Scientist: The target is [ribosomal protein bS18]-alanine N-acetyltransferase from Betaproteobacteria, possibly one domain of it.
Target sequence: MRRPLPDQKERLAGLRPMSLLDLARVAAIERSIYDFPWTEGNFRDSLNAGHEGWLLESMESPGKLKAYALLMWIVDEVHLLNVSVRADEQGQGIGRRLMQWLLAHCYAQGAQSMLLEVRPSNHVALRLYAAFGFEHIGTRRAYYPARGGVREDAWVLRCRLETVLA
Starting nanobody sequence: QVQLQESGGGLVQAGGSLRLSCAASGRLSSNYNIGWFRQAPGTEREFVAAIVRTTGTTYYADSVKGRFTISIDKAKNTVYLQMNSLKPEDTAVYYCAARDLGSGVGRSLYWGQGTQVTVSS

Computed backbone of the complex, before any changes:
């Protein structure tokens, strides 16, 4: 597998800002990949609060969204609220490439750290985040809904951007 | 163009209190977050506290929870950091910073010039 050479001007092909007009499609993907998906209203509230959304569109299939992400900025910290890849596009390295872009983008915009919450049972995401230097710094007890009325903790992870990108 | 001006720094004995102020002027939108960072000589700048203007939601570093309180006067676009039970470890230059969320992607980040806080034992 070849990767393009790094270039500070280079972007992922098909990457563009998320807008309110995109949310029906984003919510449809979200429903197809999560047991407890965000609603379209949740995404709308996020964008209206000024959170930063990104979409990765297919260059091969016009109109098809491959992936999306949402970022919440708190001064020089950025919280990755959602990063998702459409089910039929998973396993192709898209999540890794999007994460790499997001980390570099946030660092260039002055972020010192990226934070996120993740289910301990989400082993795929945990492996991805560990590969980018995210470390477990806290736990929110019973944060996530789970099947059978049981709740699951959220692990709080942090990546110090200068350490991993410099 | 946005200007952030800190004030309220100074010398205080351990166990004492100080209140820092940061007045924001210029073209900040109504949707921003603003907070405080600090840096002691030979260390990395560290997050202290932040507040989201629209919701009032606050965030604190673990090292200051229970001792520091951030608040905002929306009418004056001024954020305050009430620092109680000060320790020598709190000695640093304190910087105000704001991120304007109203401009969409590529949010603007602004920094003040800093105010010295010195806590003597």
């Amino acid at each position: 597998m070849r990767r393009p050479l790094p270039d500070q001007k280079e972007r992922l092909a098909g990457l563009r800002p998320m807008s309110l007009l995109d949310l029906a499609r984003v919510a449809a993907i979200e429903r197809s990949i999560y047991d407890f998906p965000w609603t379209e209203g949740n995404f709308r509230d996020s964008l209206n609060a000024g959170h930063e959304g990104w979409l990765l569109e297919s260059m091969e299939s016009p109109g098809k969204l491959k992936a999306y992400a949402l970022l919440m900025w708190i001064v020089d910290e950025v919280h990755l609220l959602n990063v998702s890849v459409r089910a039929d596009e998973q396993g192709q390295g898209i999540g890794r490439r999007l994460m790499q872009w997001l980390l570099a983008h946030c660092y260039a915009q002055g972020a010192q750290s990226m934070l996120l919450e993740v289910r301990p049972s989400n082993h795929v995401a945990l492996r991805l985040y560990a590969a980018f230097g995210f470390e477990h710094i806290g736990t929110r007890r019973a944060y996530y809904p789970a099947r059978g009325g049981v709740r699951e903790d959220a692990w709080v992870l942090r990546c110090r951007l200068e350490t991993v990108l410099a | 163009q946005v200007q952030l001006q800190e004030s309220g720094g100074g010398l205080v004995q351990a166990g004492g209190s100080l209140r820092l102020s940061c007045a924001a002027s210029g073209r900040l939108s109504s949707n921003y977050n603003i907070g405080w960072f600090r840096q002691a000589p030979g260390t990395e700048r560290e997050f202290v506290a932040a507040i989201v203007r629209t919701t009032g939601t606050t965030y604190y570093a673990d090292s200051v929870k229970g001792r520091f309180t951030i608040s905002i006067d929306k009418a004056k676009n001024t954020v305050y950091l009430q620092m109680n039970s000060l320790k020598p470890e709190d000695t640093a230059v304190y910087y105000c910073a704001a991120r304007d969320l109203g401009s969409g992607v590529g949010r603007s980040l602004y920094w003040g010039q800093g105010t010295q806080v010195t806590v003597s034992s």
Every structure and binding outcome we discuss is computed, with no measured affinity behind any of them. First mutation: threonine in place of Ile34, in CDR1. Does this design bind the target less well than the parent, here the starting nanobody?

Colleague: No, it is predicted to bind about as well, so the parent stays. Residues are numbered sequentially along each chain, not by an antibody scheme. Neither version has a modelled pose firm enough to trust, so no contact explains the result. All we can say is that swapping a greasy side chain for a smaller, more polar one is tolerated.

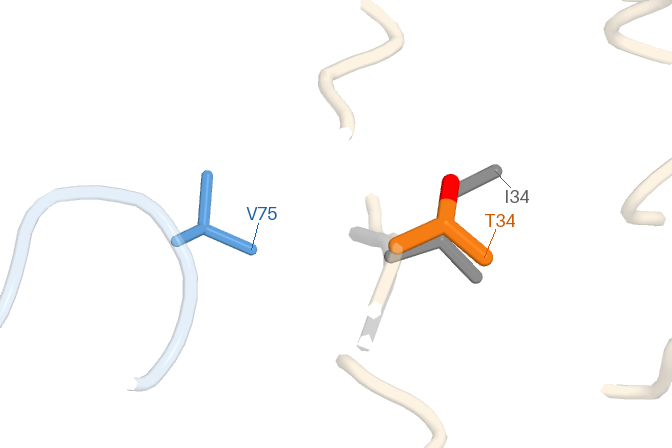
Close-up of threonine in place of the binder's Ile34, with the old side chain gray, the new one orange and the target's Val75 blue. Only one of the repeated predictions is pictured each time, with dashes for its possible hydrogen bonds; only those that persist from model to model count as bonds in the text.

Scientist: Next, leucine in place of Asn31, also in CDR1. Is that favourable or unfavourable for binding?

Colleague: Unfavourable, by prediction, so Asn31 stays. The mutation trades a polar side chain for a greasy one. That loss of polarity may be what hurts, but without a dependable pose before or after, we can't name a target residue that misses the asparagine.

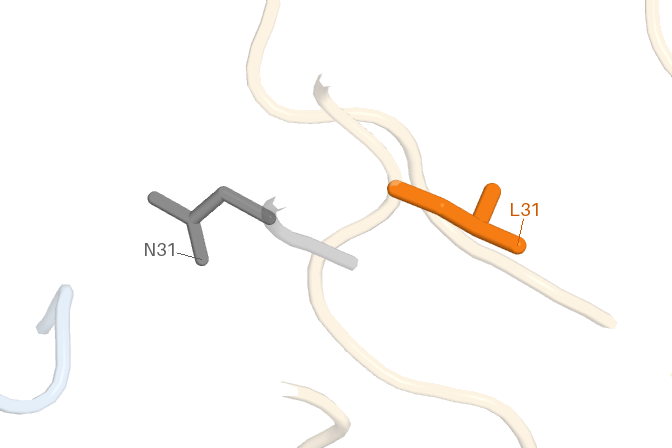
Close-up of leucine in place of the binder's Asn31, with the old binder laid onto the new pose and no target residue close enough to be drawn.

Scientist: Now CDR3, with isoleucine in place of Arg99. What is the expected affinity change?

Colleague: A decrease, so the parent keeps its arginine. Isoleucine removes a positive charge and all hydrogen-bonding ability from the side chain, which is a plausible reason for the loss. The models are too uncertain to show what Arg99 was touching in this parent.

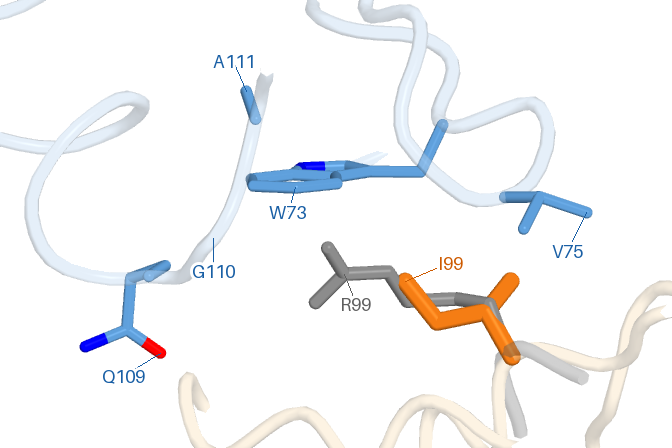
Close-up of isoleucine in place of the binder's Arg99, with the target's Trp73, Val75, Gln109, Gly110 and Ala111 drawn.

Scientist: Staying in CDR3, take lysine in place of Arg107. Is binding preserved, improved or reduced?

Colleague: Preserved, according to the prediction, and the parent is unchanged. In the new model Lys107 forms a salt bridge with the target's Glu52, on a strand. The parent has no reliable contact here to compare. Since lysine and arginine are both positively charged, either could plausibly answer that acidic residue.

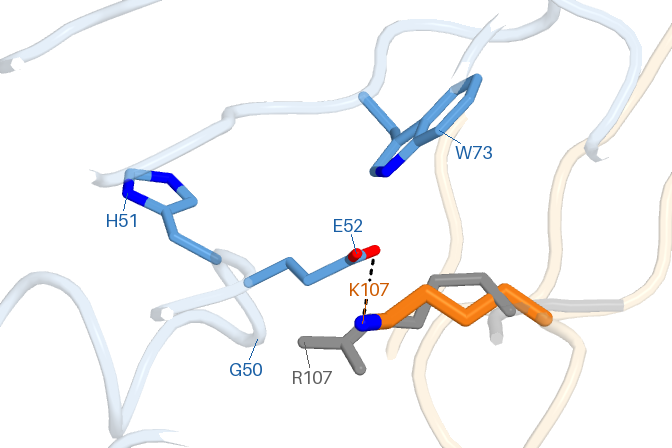
Close-up of lysine in place of the binder's Arg107, with the target's Gly50, His51, Glu52 and Trp73 drawn.

Scientist: What about valine in place of Leu101, again in CDR3? Does this design bind less well than the parent?

Colleague: No, it is predicted to do about as well, and Leu101 stays. Valine is slightly smaller but still greasy, so the character of the side chain survives. That fits a neutral result, though neither pose is clear enough to confirm the surroundings.

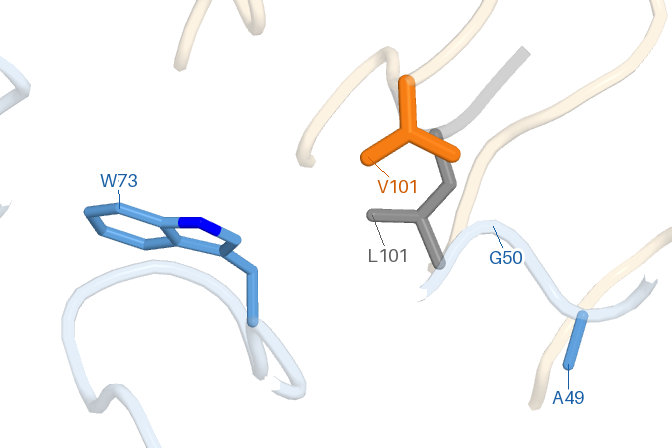
Close-up of valine in place of the binder's Leu101, with the target's Ala49, Gly50 and Trp73 drawn.

Scientist: And alanine in place of Val105, in the same loop: favourable or unfavourable?

Colleague: Neither; it looks neutral in the predictions, so the parent carries on as it was. Most of the valine side chain is removed at no apparent cost. It may be that Val105 contributes little, but there is no trustworthy contact on either side of the change to prove it.

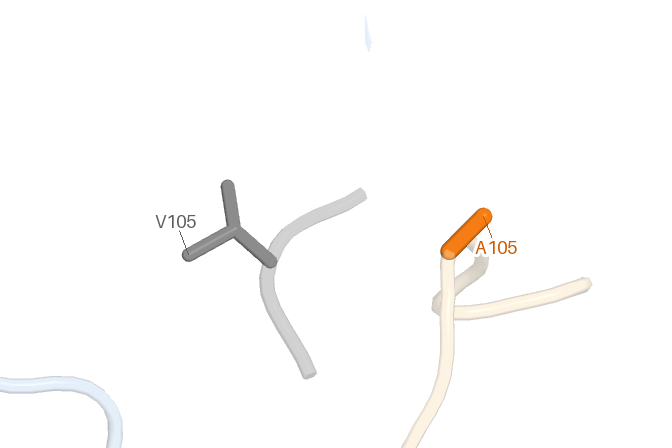
Close-up of alanine in place of the binder's Val105, with the old binder laid onto the new pose and no target residue close enough to be drawn.

Scientist: Back to CDR1, with isoleucine in place of Asn31. What affinity change is expected?

Colleague: A decrease, as with leucine at this position. Asn31 is retained. Two different greasy side chains now score as worse than asparagine, which strengthens the inference that a polar residue is preferred. The contacts remain unresolved, so the partner is still unknown.

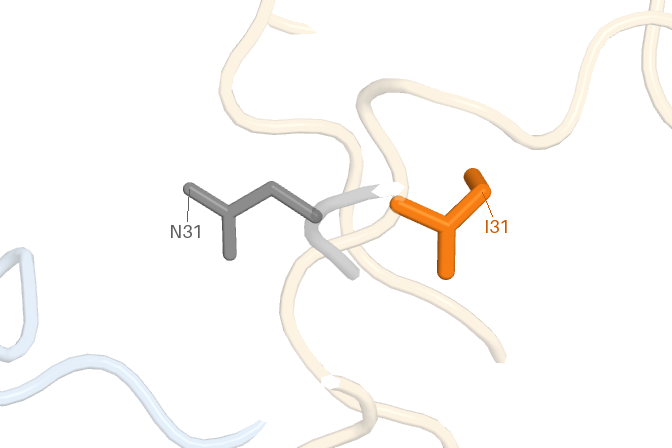
Close-up of isoleucine in place of the binder's Asn31, with the old binder laid onto the new pose and no target residue close enough to be drawn.

Scientist: Then tryptophan in place of Ala97, at the start of CDR3. Is binding preserved, improved or reduced?

Colleague: Reduced, by prediction, and the alanine stays. This is a jump from one of the smallest side chains to the largest. Crowding is a reasonable guess, but no confident pose shows what the tryptophan would run into.

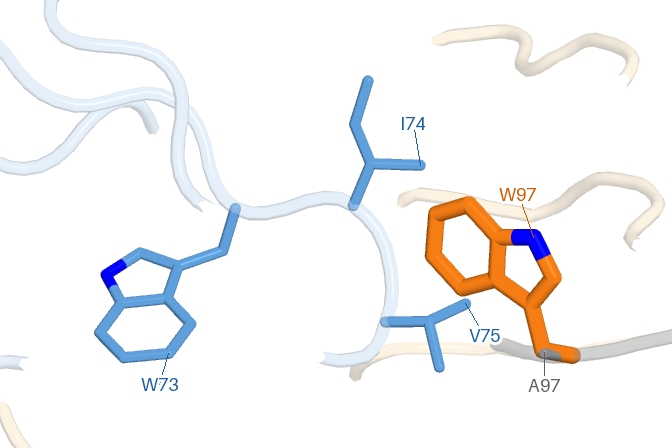
Close-up of tryptophan in place of the binder's Ala97, with the old binder laid onto the new pose and the target's Trp73, Ile74 and Val75 drawn.

Scientist: In CDR2, consider phenylalanine in place of Tyr59. Does it bind less well than the parent?

Colleague: No, about equally well in the predictions, so Tyr59 remains. The mutation removes only the hydroxyl and keeps the aromatic ring. That suggests the hydroxyl matters little here, although the models don't settle which target residues the ring meets.

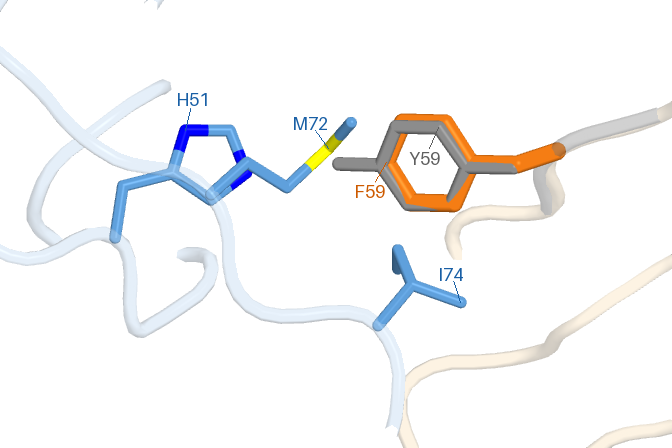
Close-up of phenylalanine in place of the binder's Tyr59, with the old binder laid onto the new pose and the target's His51, Met72 and Ile74 drawn.

Scientist: Returning to CDR3, alanine in place of Leu101. Favourable or unfavourable?

Colleague: Unfavourable, as predicted, and the leucine is kept. Valine was tolerated at this position, while alanine is not. The likeliest reading is that some greasy bulk is needed and alanine has too little, though there is still no solid pose to test that against.

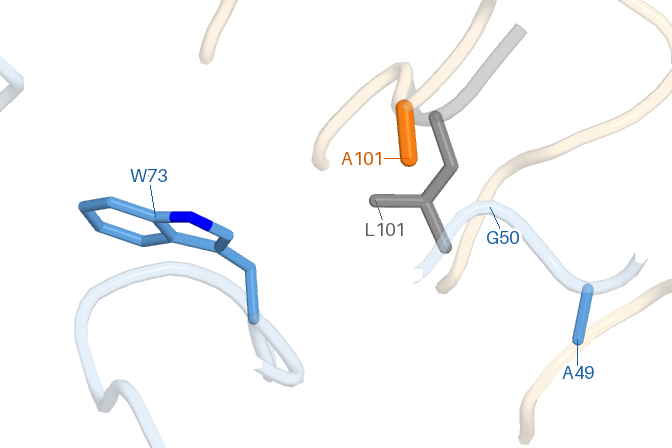
Close-up of alanine in place of the binder's Leu101, with the target's Ala49, Gly50 and Trp73 drawn.

Scientist: Now phenylalanine in place of Val52, in CDR2. What change in affinity is expected?

Colleague: A large increase. This design becomes the new parent, so Phe52 is carried forward. It also comes with a confident modelled pose, in which Phe52 packs against the target's His51, Met72 and Ile74. A large aromatic side chain can cover more of that mostly greasy surface than valine, which probably helps.

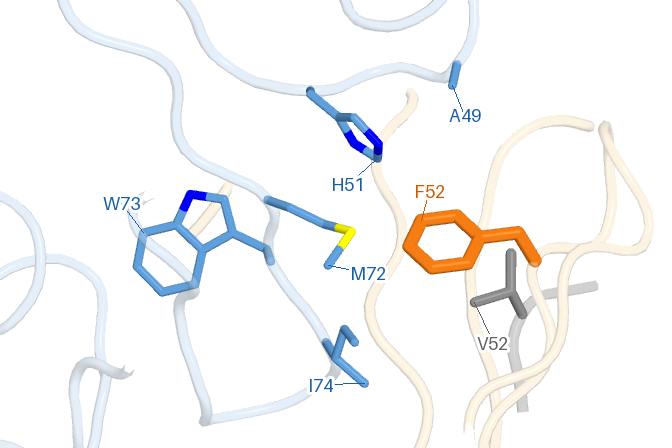
Close-up of phenylalanine in place of the binder's Val52, with the target's Ala49, His51, Met72, Trp73 and Ile74 drawn.

Scientist: On that Phe52 parent, try histidine in place of Arg99. Is binding preserved, improved or reduced?

Colleague: Greatly reduced, by prediction, so Arg99 stays. In the parent, Arg99 packs on the target's Trp73 and Val75, and its side chain hydrogen-bonds to the backbone of Val75 and Gln109. With histidine, the confident pose is gone. The shorter side chain probably can't replace that set of contacts.

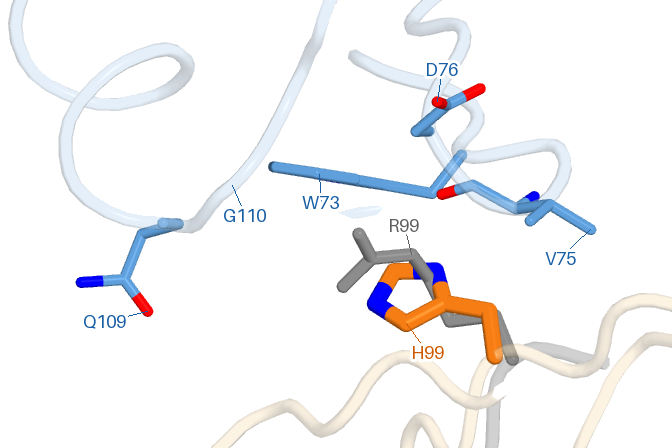
Close-up of histidine in place of the binder's Arg99, with the target's Trp73, Val75, Asp76, Gln109 and Gly110 drawn.

Scientist: And histidine in place of Tyr59, in CDR2? Does that design bind less well than the parent?

Colleague: No, it is predicted to bind better, and His59 joins Phe52 in the new parent. The listed contacts are the same before and after: both side chains pack on the target's Met72 and Ile74. So the contacts don't explain the gain. Histidine does keep an aromatic ring, as phenylalanine did without loss.

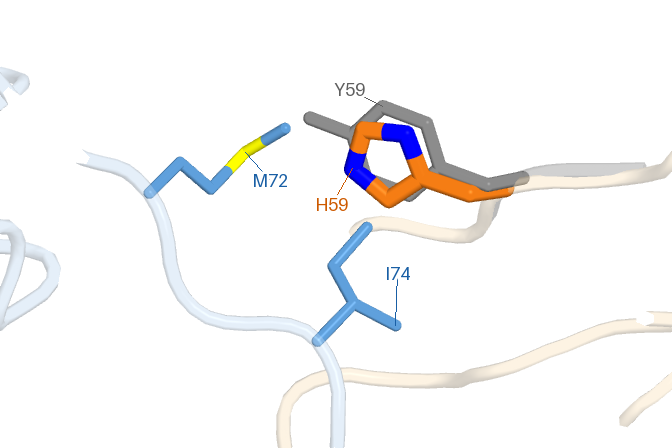
Close-up of histidine in place of the binder's Tyr59, with the target's Met72 and Ile74 drawn.

Scientist: With both of those in place, take asparagine in place of Leu109, late in CDR3. Favourable or unfavourable?

Colleague: Favourable, in the predictions, so Asn109 is carried forward too. Leu109 only packs on the target's Val75. Asn109 keeps that packing and adds a side-chain hydrogen bond to the backbone of Gly110. Arg99 loses its bond to the backbone of Val75 in the process, but the polar gain at 109 plausibly outweighs it.

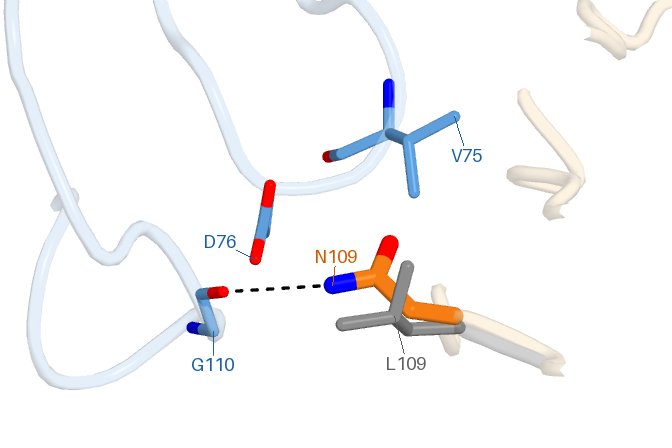
Close-up of asparagine in place of the binder's Leu109, with the target's Val75, Asp76 and Gly110 drawn.

Scientist: Now lysine in place of Arg99. What is the expected affinity change?

Colleague: A decrease, so the arginine stays. Lys99 shows the same contacts as Arg99: packing on the target's Trp73 and Val75, and a hydrogen bond to the backbone of Gln109. The contacts therefore don't account for the loss. Lysine also keeps the positive charge, so charge alone isn't enough at this position.

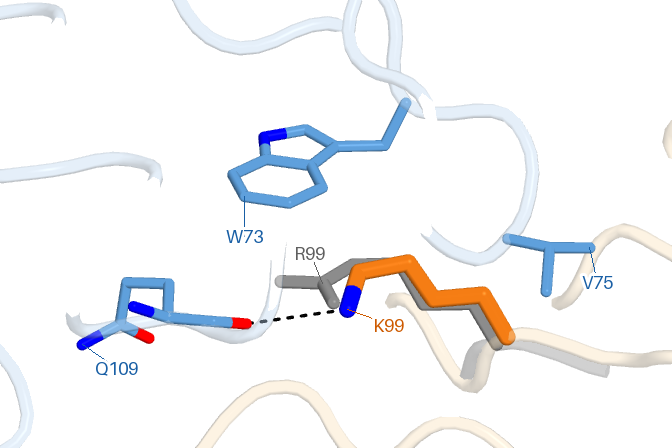
Close-up of lysine in place of the binder's Arg99, with the target's Trp73, Val75 and Gln109 drawn.

Scientist: In CDR1, glycine in place of Asn33. Is binding preserved, improved or reduced?

Colleague: Preserved, by prediction, and the parent doesn't change. That is surprising, because Asn33 hydrogen-bonds to the backbone of the target's Trp73 and Val75, and glycine has no side chain to do so. Asn109 also loses its bond to Gly110, and Trp111 its packing on Asp76. Arg45 gains a hydrogen bond to Gln112, which may compensate in part.

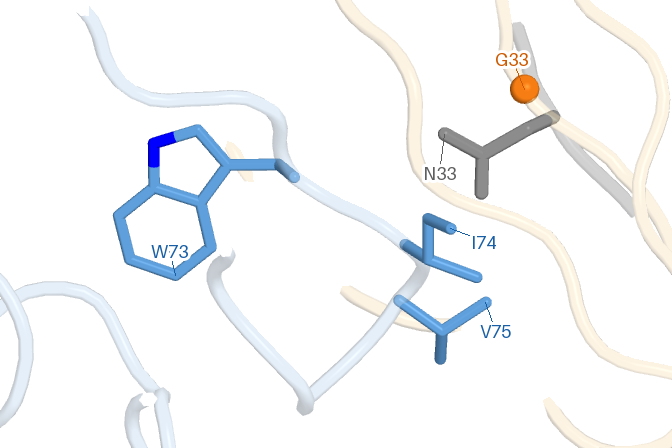
Close-up of glycine in place of the binder's Asn33, with the target's Trp73, Ile74 and Val75 drawn.

Scientist: And tryptophan in place of Asn33? Does it bind less well than the parent?

Colleague: Yes, far less well, by prediction, so Asn33 remains. Trp33 gives up the bonds to Trp73 and Val75, and instead packs on the target's Ala49 and His51 and bonds to the backbone of Ala49. Phe52 loses His51 and Met72, shifting to Ala49 and Gly50, and Phe37 comes off Glu77. The bulky ring probably displaces contacts worth more than those it makes.

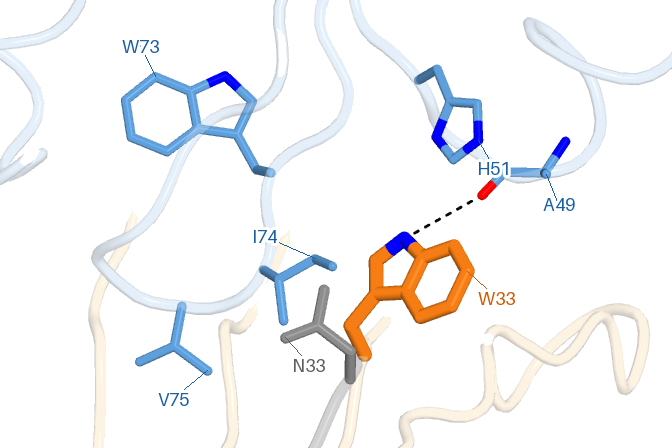
Close-up of tryptophan in place of the binder's Asn33, with the target's Ala49, His51, Trp73, Ile74 and Val75 drawn.

Scientist: Lastly, isoleucine in place of Leu101, in CDR3. Favourable or unfavourable?

Colleague: Neither; it is predicted to be neutral, and Leu101 stays. The leucine makes only marginal contact with the target's Gly50 and Trp73. Ile101 packs on Gly50, and Asn31 gains a hydrogen bond to the backbone of Ala49, yet the prediction doesn't improve. The two side chains are similar in size and greasiness, which fits.

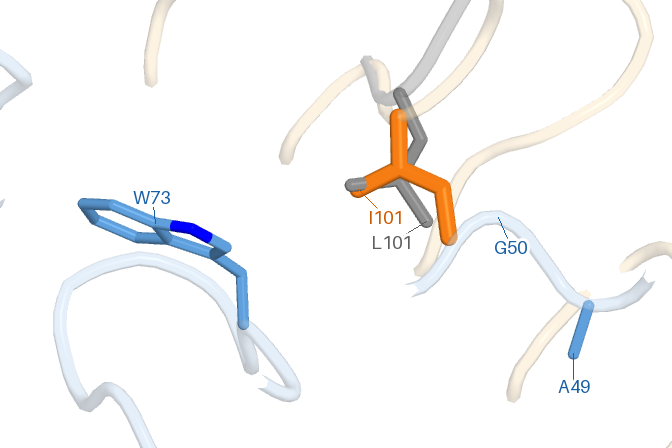
Close-up of isoleucine in place of the binder's Leu101, with the target's Ala49, Gly50 and Trp73 drawn.

Scientist: So which design is the best overall?

Colleague: The parent carrying Phe52, His59 and Asn109, predicted to bind far better than the starting nanobody.
Best design sequence: QVQLQESGGGLVQAGGSLRLSCAASGRLSSNYNIGWFRQAPGTEREFVAAIFRTTGTTHYADSVKGRFTISIDKAKNTVYLQMNSLKPEDTAVYYCAARDLGSGVGRSNYWGQGTQVTVSS

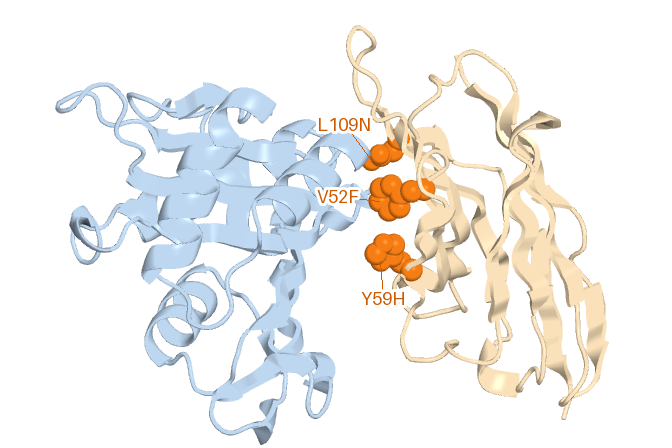
The whole complex, with the target in pale blue, the binder in pale orange and the side chains that differ from the start as orange spheres.

Scientist: What does this target want from a binder, then?

Colleague: The predictions favor a large aromatic side chain at 52, over the target's His51, Met72 and Ile74, and an aromatic ring at 59 beside it, with histidine ahead of tyrosine or phenylalanine. They favor arginine at 99: isoleucine, histidine and lysine all fall short. At 109, asparagine improves on leucine by pairing packing with a hydrogen bond.

Around these, the modelled interface relies on charge pairs: the binder's Arg107 with Glu52, Arg45 with Asp76, Glu44 with Arg160 and Asp62 with Arg140. Of these, only 107 was varied, and lysine served as well there. Lys65 sits near Arg140, a like-charge pairing that could be a weak spot, though it is untested.

As for what to avoid, keep greasy residues away from 31 and tryptophan away from 33 and 97. Position 33 tolerates glycine, so its hydrogen bonds look less essential than they appear. Position 101 accepts leucine, isoleucine or valine, but alanine seems too small. Much of this rests on designs without a reliable pose, so the preferences are firmer than the reasons for them.